Designing an antibody Fv against ribosomal protein bS18

The target was bacterial small ribosomal subunit protein bS18: MAIKRPARRRVCYYCENKKEPDYKNYEELRQFMTDRARIKSRRQTGLCNKHQKRLALQIKRARQLALLPYVVV

The starting Fv was: VH: EVQLVESGGGLVQPGGSLRLSCAASGFTISDQNMHWVRQAPGKGLEWVASIVSKIGKTSYADSVKGRFTISADTSKNTAYLQMNSLRAEDTAVYYCARHTPLGMDYWGQGTLVTVSS VL: DIQMTQSPSSLSASVGDRVTITCRASQSSLLEVAWYQQKPGKAPKLLIYSASTLHSGVPSRFSGSRSGTDFTLTISSLQPEDFATYYCQQSYGLPATFGQGTKVEIK

Computed backbone of the complex, before any changes:
């Protein structure tokens, strides 16, 4: 049995706000990207696994529409 | 083969209206962002308006907000710029361009709008 | 809004010269920059997208680079056909703003 730890971790933004990642709201997605246009890791975003995967898909769609940048070297 | 053809330019009096068309071929207009970019005689490029058809989002330069309206008709594969309350400073060649992750890779030939008494 | 400040406004150079044009963005976050060439009476043509990637069919003498908020277009050996005006464009989301342009004249 694992020792129960205090619940001090961040709650997933999309779960807490009852929202989903949406490329149509690409401006909101920006908070989950670095200055070099990489998608932040789950550790950095605090998103649950499900919403992290959906975020990545929606950012890809926004990039295809030239609304968000691709990674720049 | 991708092509963009602008039409509808001409001479108009101040306060008048004009509608520009941008007929697209070789791609589906609703799959791409479309822009109007103008160039006054002897001047640089000025972005005017954009439409992202996939999400129904439009955006305008401050200089044209409230006077110009960008739209697209998917059934005709054509973008439009409705220009109302025209001013002398709106005199320019108006280009349409498609915007992809490769940048604004295709431009039309431009259509001249002259606003003069 | 992101402002793109392009310099110089014009330059004169000889065939074979190395030419450098700079575009400075007013902020550093989430930038995407493209470069365009425009000849008199013609529509602009895309040269470079994503700061440094050559568009198809663009001669290899053209290159683009980035350092912080400074974006550079370089023509390594100027040719007679490169006489034109060059524009940078920031196209991160909307609006899609342009620099003021640089006219390249051949001596």
């Amino acid at each position: 049995m694992a020792i129960k730890r205090p619940a001090r971790r961040r709650v997933c933004y999309y779960c807490e706000n009852k929202k989903e990642p949406d490329y149509k709201n690409y401006e909101e997605l920006r908070q989950f990207m670095t200055d070099r246009a990489r998608i932040k890791s789950r550790r950095q975003t605090g998103l649950c696994n499900k919403h992290q995967k959906r975020l990545a898909l929606q950012i890809k769609r926004a990039r295809q529409l030239a609304l968000l940048p691709y990674v720049v070297v | 083969e991708v092509q963009l053809v602008e039409s509808g330019g001409g001479l108009v009096q101040p306060g008048g209206s004009l509608r520009l068309s941008c007929a697209a071929s070789g791609f589906t207009i609703s799959d791409q962002n479309m822009h109007w970019v103008r160039q006054a005689p002897g001047k640089g490029l000025e972005w005017v308006a954009s439409i992202v058809s996939k999400i129904g989002k439009t955006s305008y330069a401050d200089s044209v907000k409230g006077r110009f309206t960008i739209s697209a008709d998917t059934s005709k594969n054509t973008a439009y710029l409705q220009m109302n309350s025209l001013r002398a400073e709106d005199t320019a060649v108006y280009y349409c361009a498609r915007h992809t992750p490769l940048g604004m890779d295709y431009w039309g030939q431009g259509t001249l709008v002259t606003v003069s008494s | 809004d992101i402002q793109m400040t392009q310099s110089p406004s014009s330059l004169s150079a000889s065939v074979g010269d190395r030419v450098t044009i700079t575009c400075r963005a007013s902020q550093s976050s989430l930038l995407e920059v493209a470069w365009y060439q425009q000849k008199p009476g013609k529509a602009p043509k895309l040269l470079i997208y994503s700061a440094s990637t050559l568009h198809s069919g663009v001669p290899s003498r053209f290159s683009g680079s980035r350092s912080g908020t400074d974006f550079t277009l370089t023509i390594s050996s100027l040719q007679p056909e490169d006489f034109a005006t060059y524009y940078c464009q920031q196209s991160y989301g909307l609006p899609a703003t342009f620099g003021q342009g640089t006219k390249v004249e051949i001596k």

The site combined helices and loops of the target. One largely polar stretch ran from Y23 to A37 and included Y26, E27 and R30. Another, from R63 to V72, held the nonpolar run L65, A66, L67, L68 and P69. Numbering is sequential along each chain, with no antibody convention applied.

All structures were computed, so every binding effect is a prediction rather than a measurement. Each mutant was built from and compared with the baseline, the best design up to that point.

Heavy-chain K57T seemed unfavorable to predicted binding. This CDR-H2 lysine had hydrogen-bonded to target Y26 and formed a salt bridge with E27. The mutant could not be placed confidently, but a short, neutral threonine presumably lacked the necessary reach and charge.

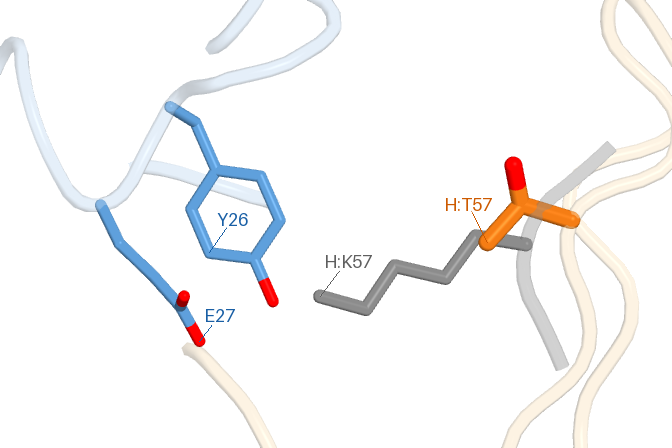
Heavy-chain K57T overlaid on the baseline pose, with the old side chain gray, the new one orange and target Y26 and E27 blue. In every panel, a dashed line is a polar contact in that particular model; the discussion ignores those that don't recur across predictions.

Heavy-chain I55E with light-chain L31I was expected to weaken binding. I55, in CDR-H2, had rested against target Y23 and K24, while L31, in CDR-L1, only grazed target V72. No reliable pose emerged. Putting a charge at a packing position may have been costly, though neither substitution was isolated.

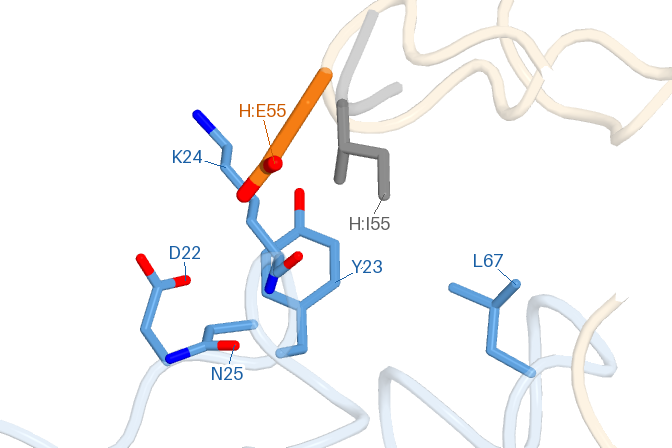
Heavy-chain I55E overlaid on the baseline pose, near target Y23, K24 and L67.

For the mutant with heavy-chain D31N, N33Q and K54E plus light-chain E32M, predicted binding grew stronger. In CDR-H1, N33 had hydrogen-bonded to the backbone of target L65, and the longer Q33 reached that of A66 as well. In CDR-H2, position 54 traded packing on target L65 for a salt bridge with R61 and both packing and a hydrogen bond with Y23.

Heavy-chain N31 brushed target L65, and light-chain M32 preserved the contact with target P69. Elsewhere, light-chain L30 gained target D35 and heavy-chain V52 lost target L67. The added polar bonds plausibly helped, but credit belonged to the group, and all four substitutions entered the baseline.

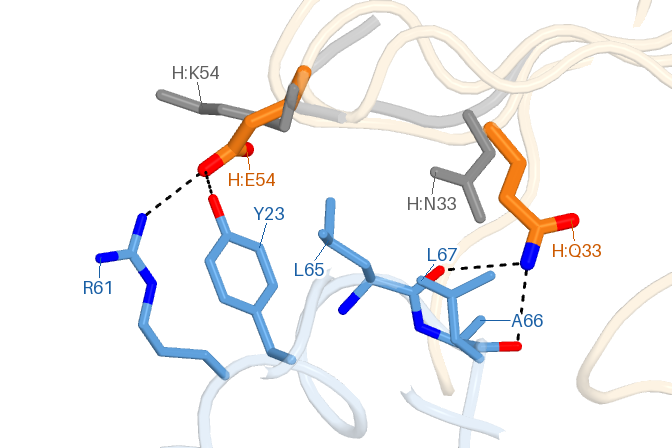
Heavy-chain K54E and N33Q with target Y23, R61, L65 and A66.

The predicted outcome for heavy-chain I55V was a loss. Isoleucine had contacted target Y23, K24 and Y26, whereas valine, one carbon smaller, reached only the first two. Size apparently mattered here along with nonpolar character, and I55 stayed.

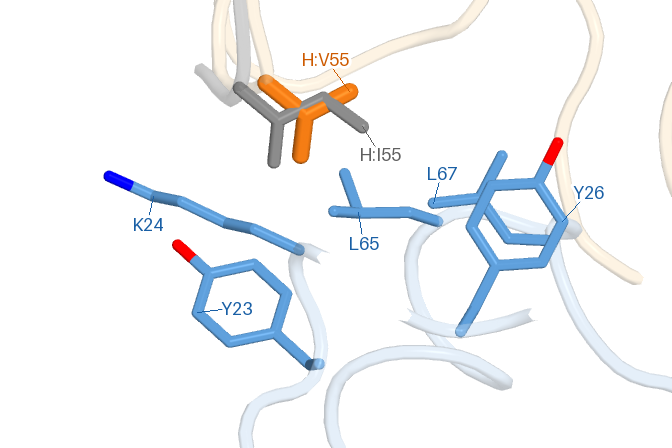
Heavy-chain I55V with target Y23, K24 and Y26.

Next came heavy-chain E54D and I55V with light-chain Y92Q and L94Y: computed affinity fell sharply. In CDR-L3, Y92 had hydrogen-bonded to target R30 and lain against L68 and P69, while L94 skimmed target Y26. The mutant had no trustworthy pose. I55V had already hurt alone, and shortening E54 or removing the Y92 ring may have added to the damage.

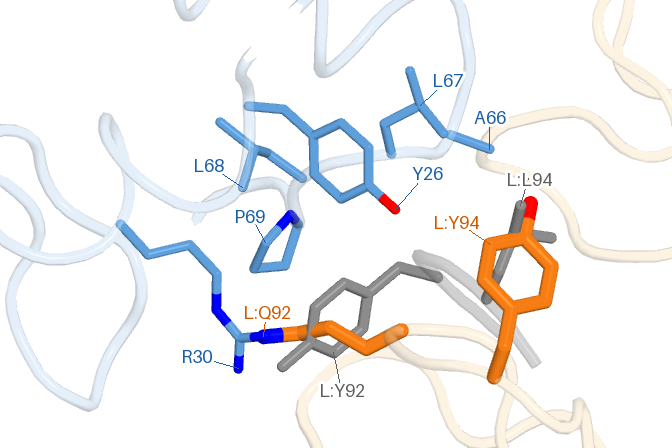
Light-chain Y92Q and L94Y overlaid on the baseline pose, near target Y26, R30, L68 and P69.

Heavy-chain S53D with H99L appeared favorable to modelled binding. Position 53, in CDR-H2, made no stable target contact before or after, and position 99, in CDR-H3, remained at the fringe of target A66. The contacts did not explain the gain. Both substitutions were carried forward.

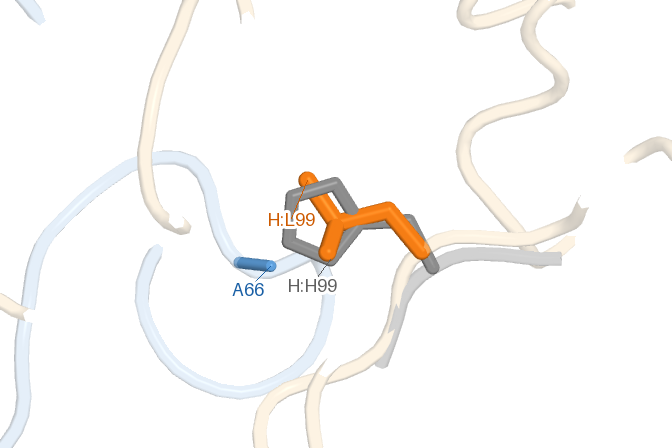
Heavy-chain H99L beside target A66.

Heavy-chain E54F with light-chain L31N, Y92I and G93P was expected to reduce binding. F54 packed against target Y23 but could not hydrogen-bond to it. I92 gave up target R30 and settled along A66 to P69, while P93 lost glycine's faint contact with target A66 and L67. Light-chain N31 grazed target V71 and V72, and L30 added target R36 and V72. The extra packing perhaps failed to repay two lost hydrogen bonds, and the baseline stood.

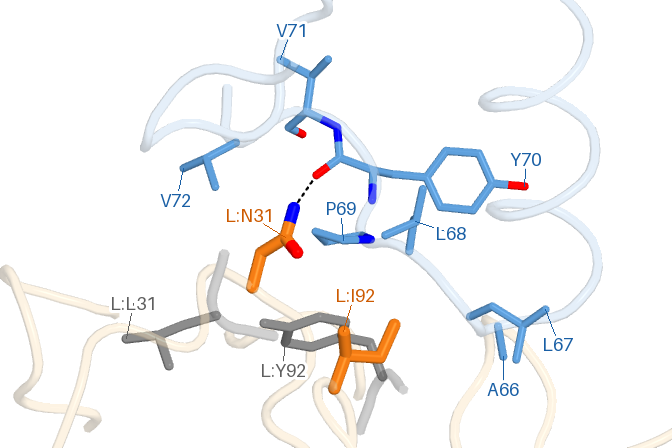
Light-chain Y92I and L31N with target A66 through V72.

For heavy-chain L99Y with light-chain G93D, predicted binding strength shrank greatly. Both original residues had lightly touched target A66, and G93 also L67. No dependable pose was obtained. A bulky ring or a carboxylate may have fitted poorly so close to this nonpolar stretch.

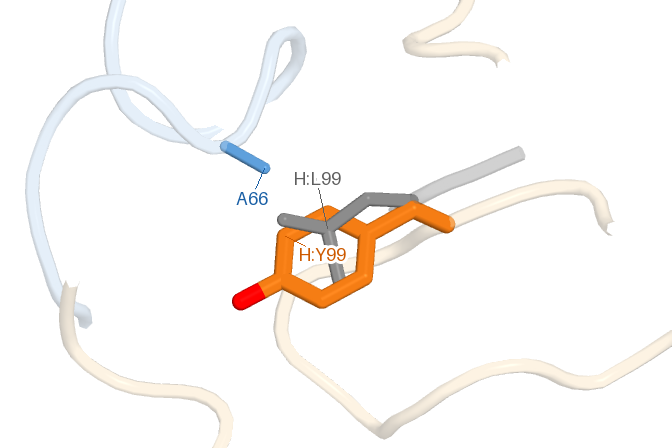
Heavy-chain L99Y beside target A66.

The computed outcome for heavy-chain I55N with light-chain Y92K was a large loss. I55 had packed against target Y23 and K24, and Y92 had engaged target R30 and P69. The new contacts were uncertain, but replacing two packing side chains with more polar ones could have loosened both patches.

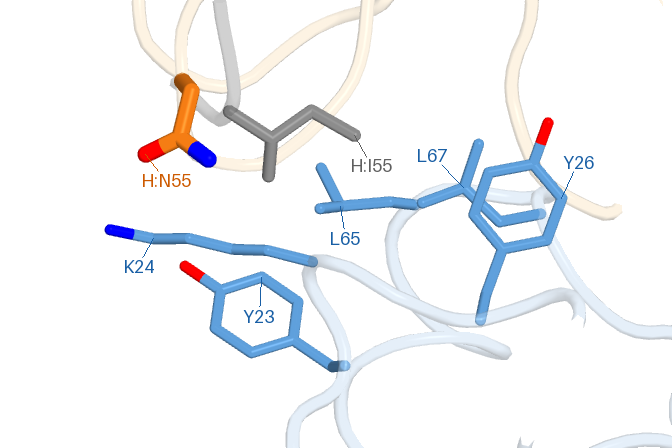
Heavy-chain I55N overlaid on the baseline pose, near target Y23, K24 and Y26.

Then came heavy-chain K57R with light-chain L30F, M32N and L94F: predicted affinity stayed about the same. K57 only packed against target Y26 in this baseline, whereas R57 hydrogen-bonded to it and paired with E27. In CDR-L1, F30 kept target R30, M33 and P69 and swapped A37 for T34, but N32 lost target P69. F94, like leucine, only skimmed target Y26.

Heavy-chain I55 and L99 and light-chain S29 gained packing on target L67, A66 and D35, respectively. Gains and losses may have cancelled, and none of the substitutions was kept.

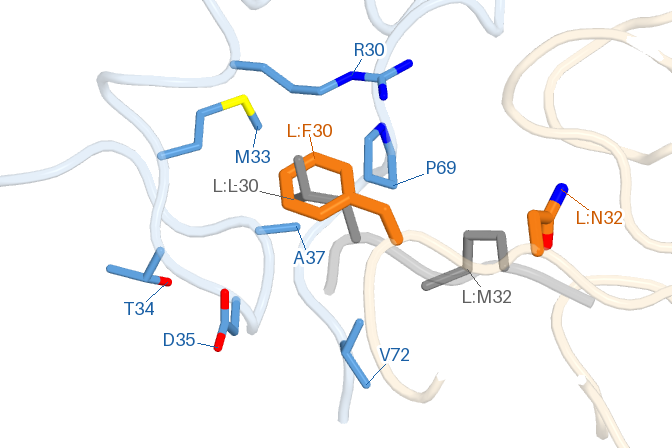
Light-chain L30F and M32N with target R30, M33, T34 and P69.

Light-chain Y92R seemed favorable to predicted binding. Tyrosine had hydrogen-bonded to target R30 and packed against R30 and P69. Arginine still lay against R30 and made a backbone hydrogen bond with it, despite bringing two positive charges together. Heavy-chain K57 also recovered its salt bridge with target E27. These interactions may have outweighed the repulsion, and R92 joined the baseline.

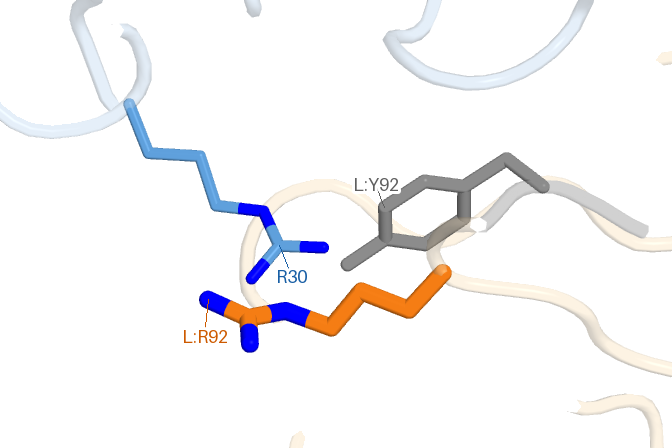
Light-chain Y92R beside target R30, with the earlier binder overlaid on the new pose.

Heavy-chain Q32E and P101F with light-chain L31K and M32I were expected to weaken binding severely. P101, in CDR-H3, had nestled against target Q64, A66 and Y70, and M32 against target A66, L68 and P69. The other two positions had only marginal contacts. The mutant's pose was unresolved, but a large ring and a branched side chain may have disrupted a close fit.

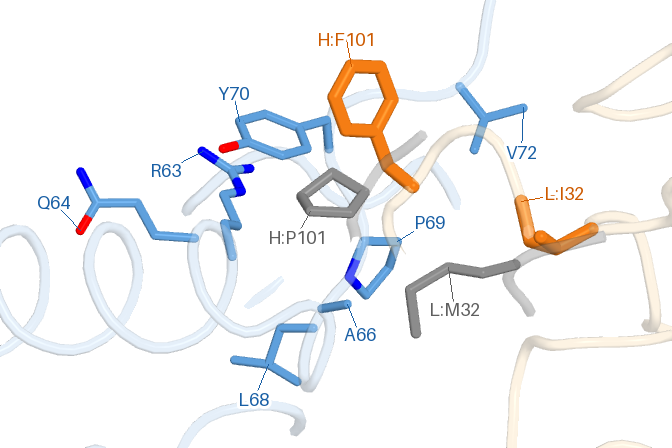
Heavy-chain P101F and light-chain M32I with target Q64, A66, P69 and Y70.

For heavy-chain L102K with light-chain S29Y, L31I and S52T, modelled binding strengthened. In CDR-L1, S29 had scarcely reached target D35. Y29 packed against it and hydrogen-bonded to the target backbone at R30 and M33. Positions 102 and 52 still had no lasting contact, I31 brushed target P69 as leucine had, and light-chain M32 lost target L68. Y29 was the likeliest contributor, though it was not tested alone. All four substitutions were kept.

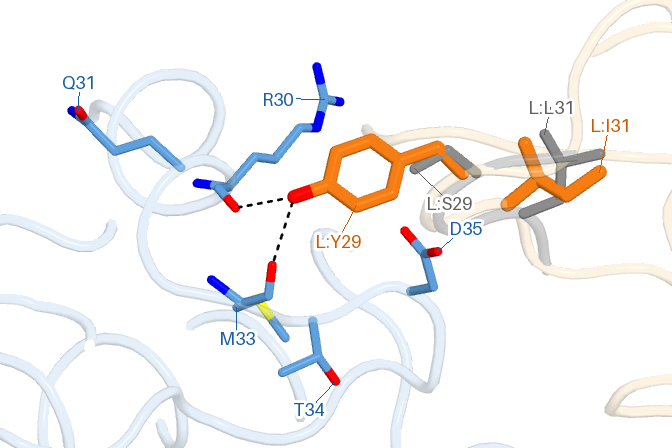
Light-chain S29Y and L31I with target R30, M33 and D35.

The predicted outcome for heavy-chain N31D and K57R with light-chain Y29Q and L30G was a loss. The first three substitutions preserved their contacts, and light-chain M32 regained target L68. However, L30 had packed among target R30, M33, A37 and P69, whereas glycine made only glancing contact with R30 and P69. The missing leucine was the probable cause, and the baseline was retained.

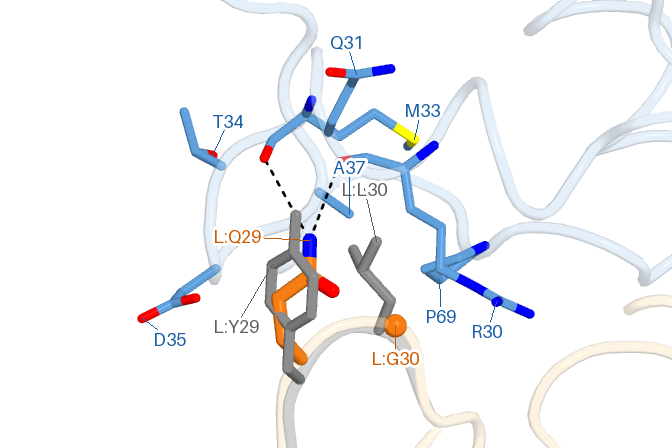
Light-chain Y29Q and L30G with target R30, M33, A37 and P69.

As for light-chain R92H, computed affinity dropped steeply. Histidine left target R30 for A66, L68 and P69, much as isoleucine had. Light-chain L94 lost its packing and backbone hydrogen bond with target Y26, and heavy-chain K57 exchanged its hydrogen bond to the target K24 backbone for packing on Y26. One substitution thus appeared to unsettle contacts on both chains, and R92 stayed.

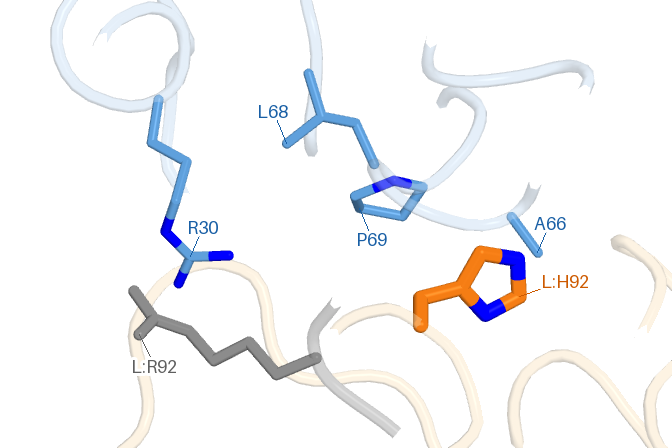
Light-chain R92H with target R30, A66, L68 and P69.

The best design carried heavy-chain D31N, N33Q, S53D, K54E, H99L and L102K, and light-chain S29Y, L31I, E32M, S52T and Y92R. Its interface was confidently modelled, and it was predicted to bind far better than the start.

Its sequence was: VH: EVQLVESGGGLVQPGGSLRLSCAASGFTISNQQMHWVRQAPGKGLEWVASIVDEIGKTSYADSVKGRFTISADTSKNTAYLQMNSLRAEDTAVYYCARLTPKGMDYWGQGTLVTVSS VL: DIQMTQSPSSLSASVGDRVTITCRASQSYLIMVAWYQQKPGKAPKLLIYSATTLHSGVPSRFSGSRSGTDFTLTISSLQPEDFATYYCQQSRGLPATFGQGTKVEIK

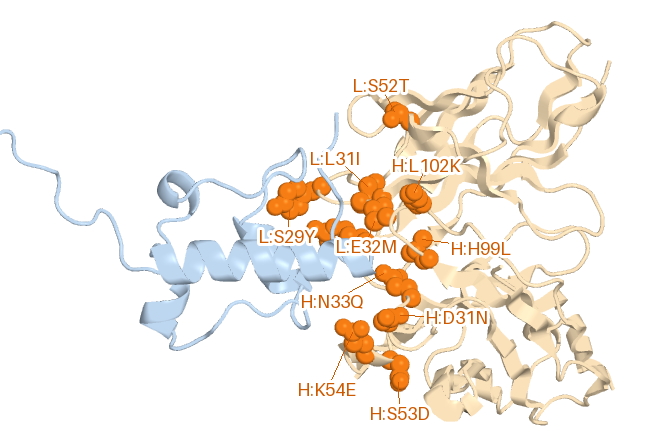
The final complex, with the target pale blue, the binder pale orange and side chains that differ from the start as orange spheres.

On the heavy chain, the predictions favored isoleucine at 55 against target Y23 and K24, and a long positive side chain at 57 facing target E27. They also favored designs with Q33 bonding to the backbone of target L65 and A66, E54 accepting a hydrogen bond from target Y23, and compact P101 against target Q64, A66 and Y70.

On the light chain, they favored arginine at 92 alongside target R30, a residue at 29 able to reach and hydrogen-bond to the target backbone, a sizeable nonpolar side chain at 30, and methionine at 32 against target P69. G93 and L94 supplied backbone hydrogen bonds to target L67 and Y26.

The clearest substitutions to avoid, each predicted to hurt on its own, were heavy-chain I55V and K57T and light-chain R92H. Evidence from combined substitutions argued more tentatively against polar residues at heavy-chain 55, large rings at heavy-chain 99 or 101, glycine at light-chain 30, and replacing light-chain G93.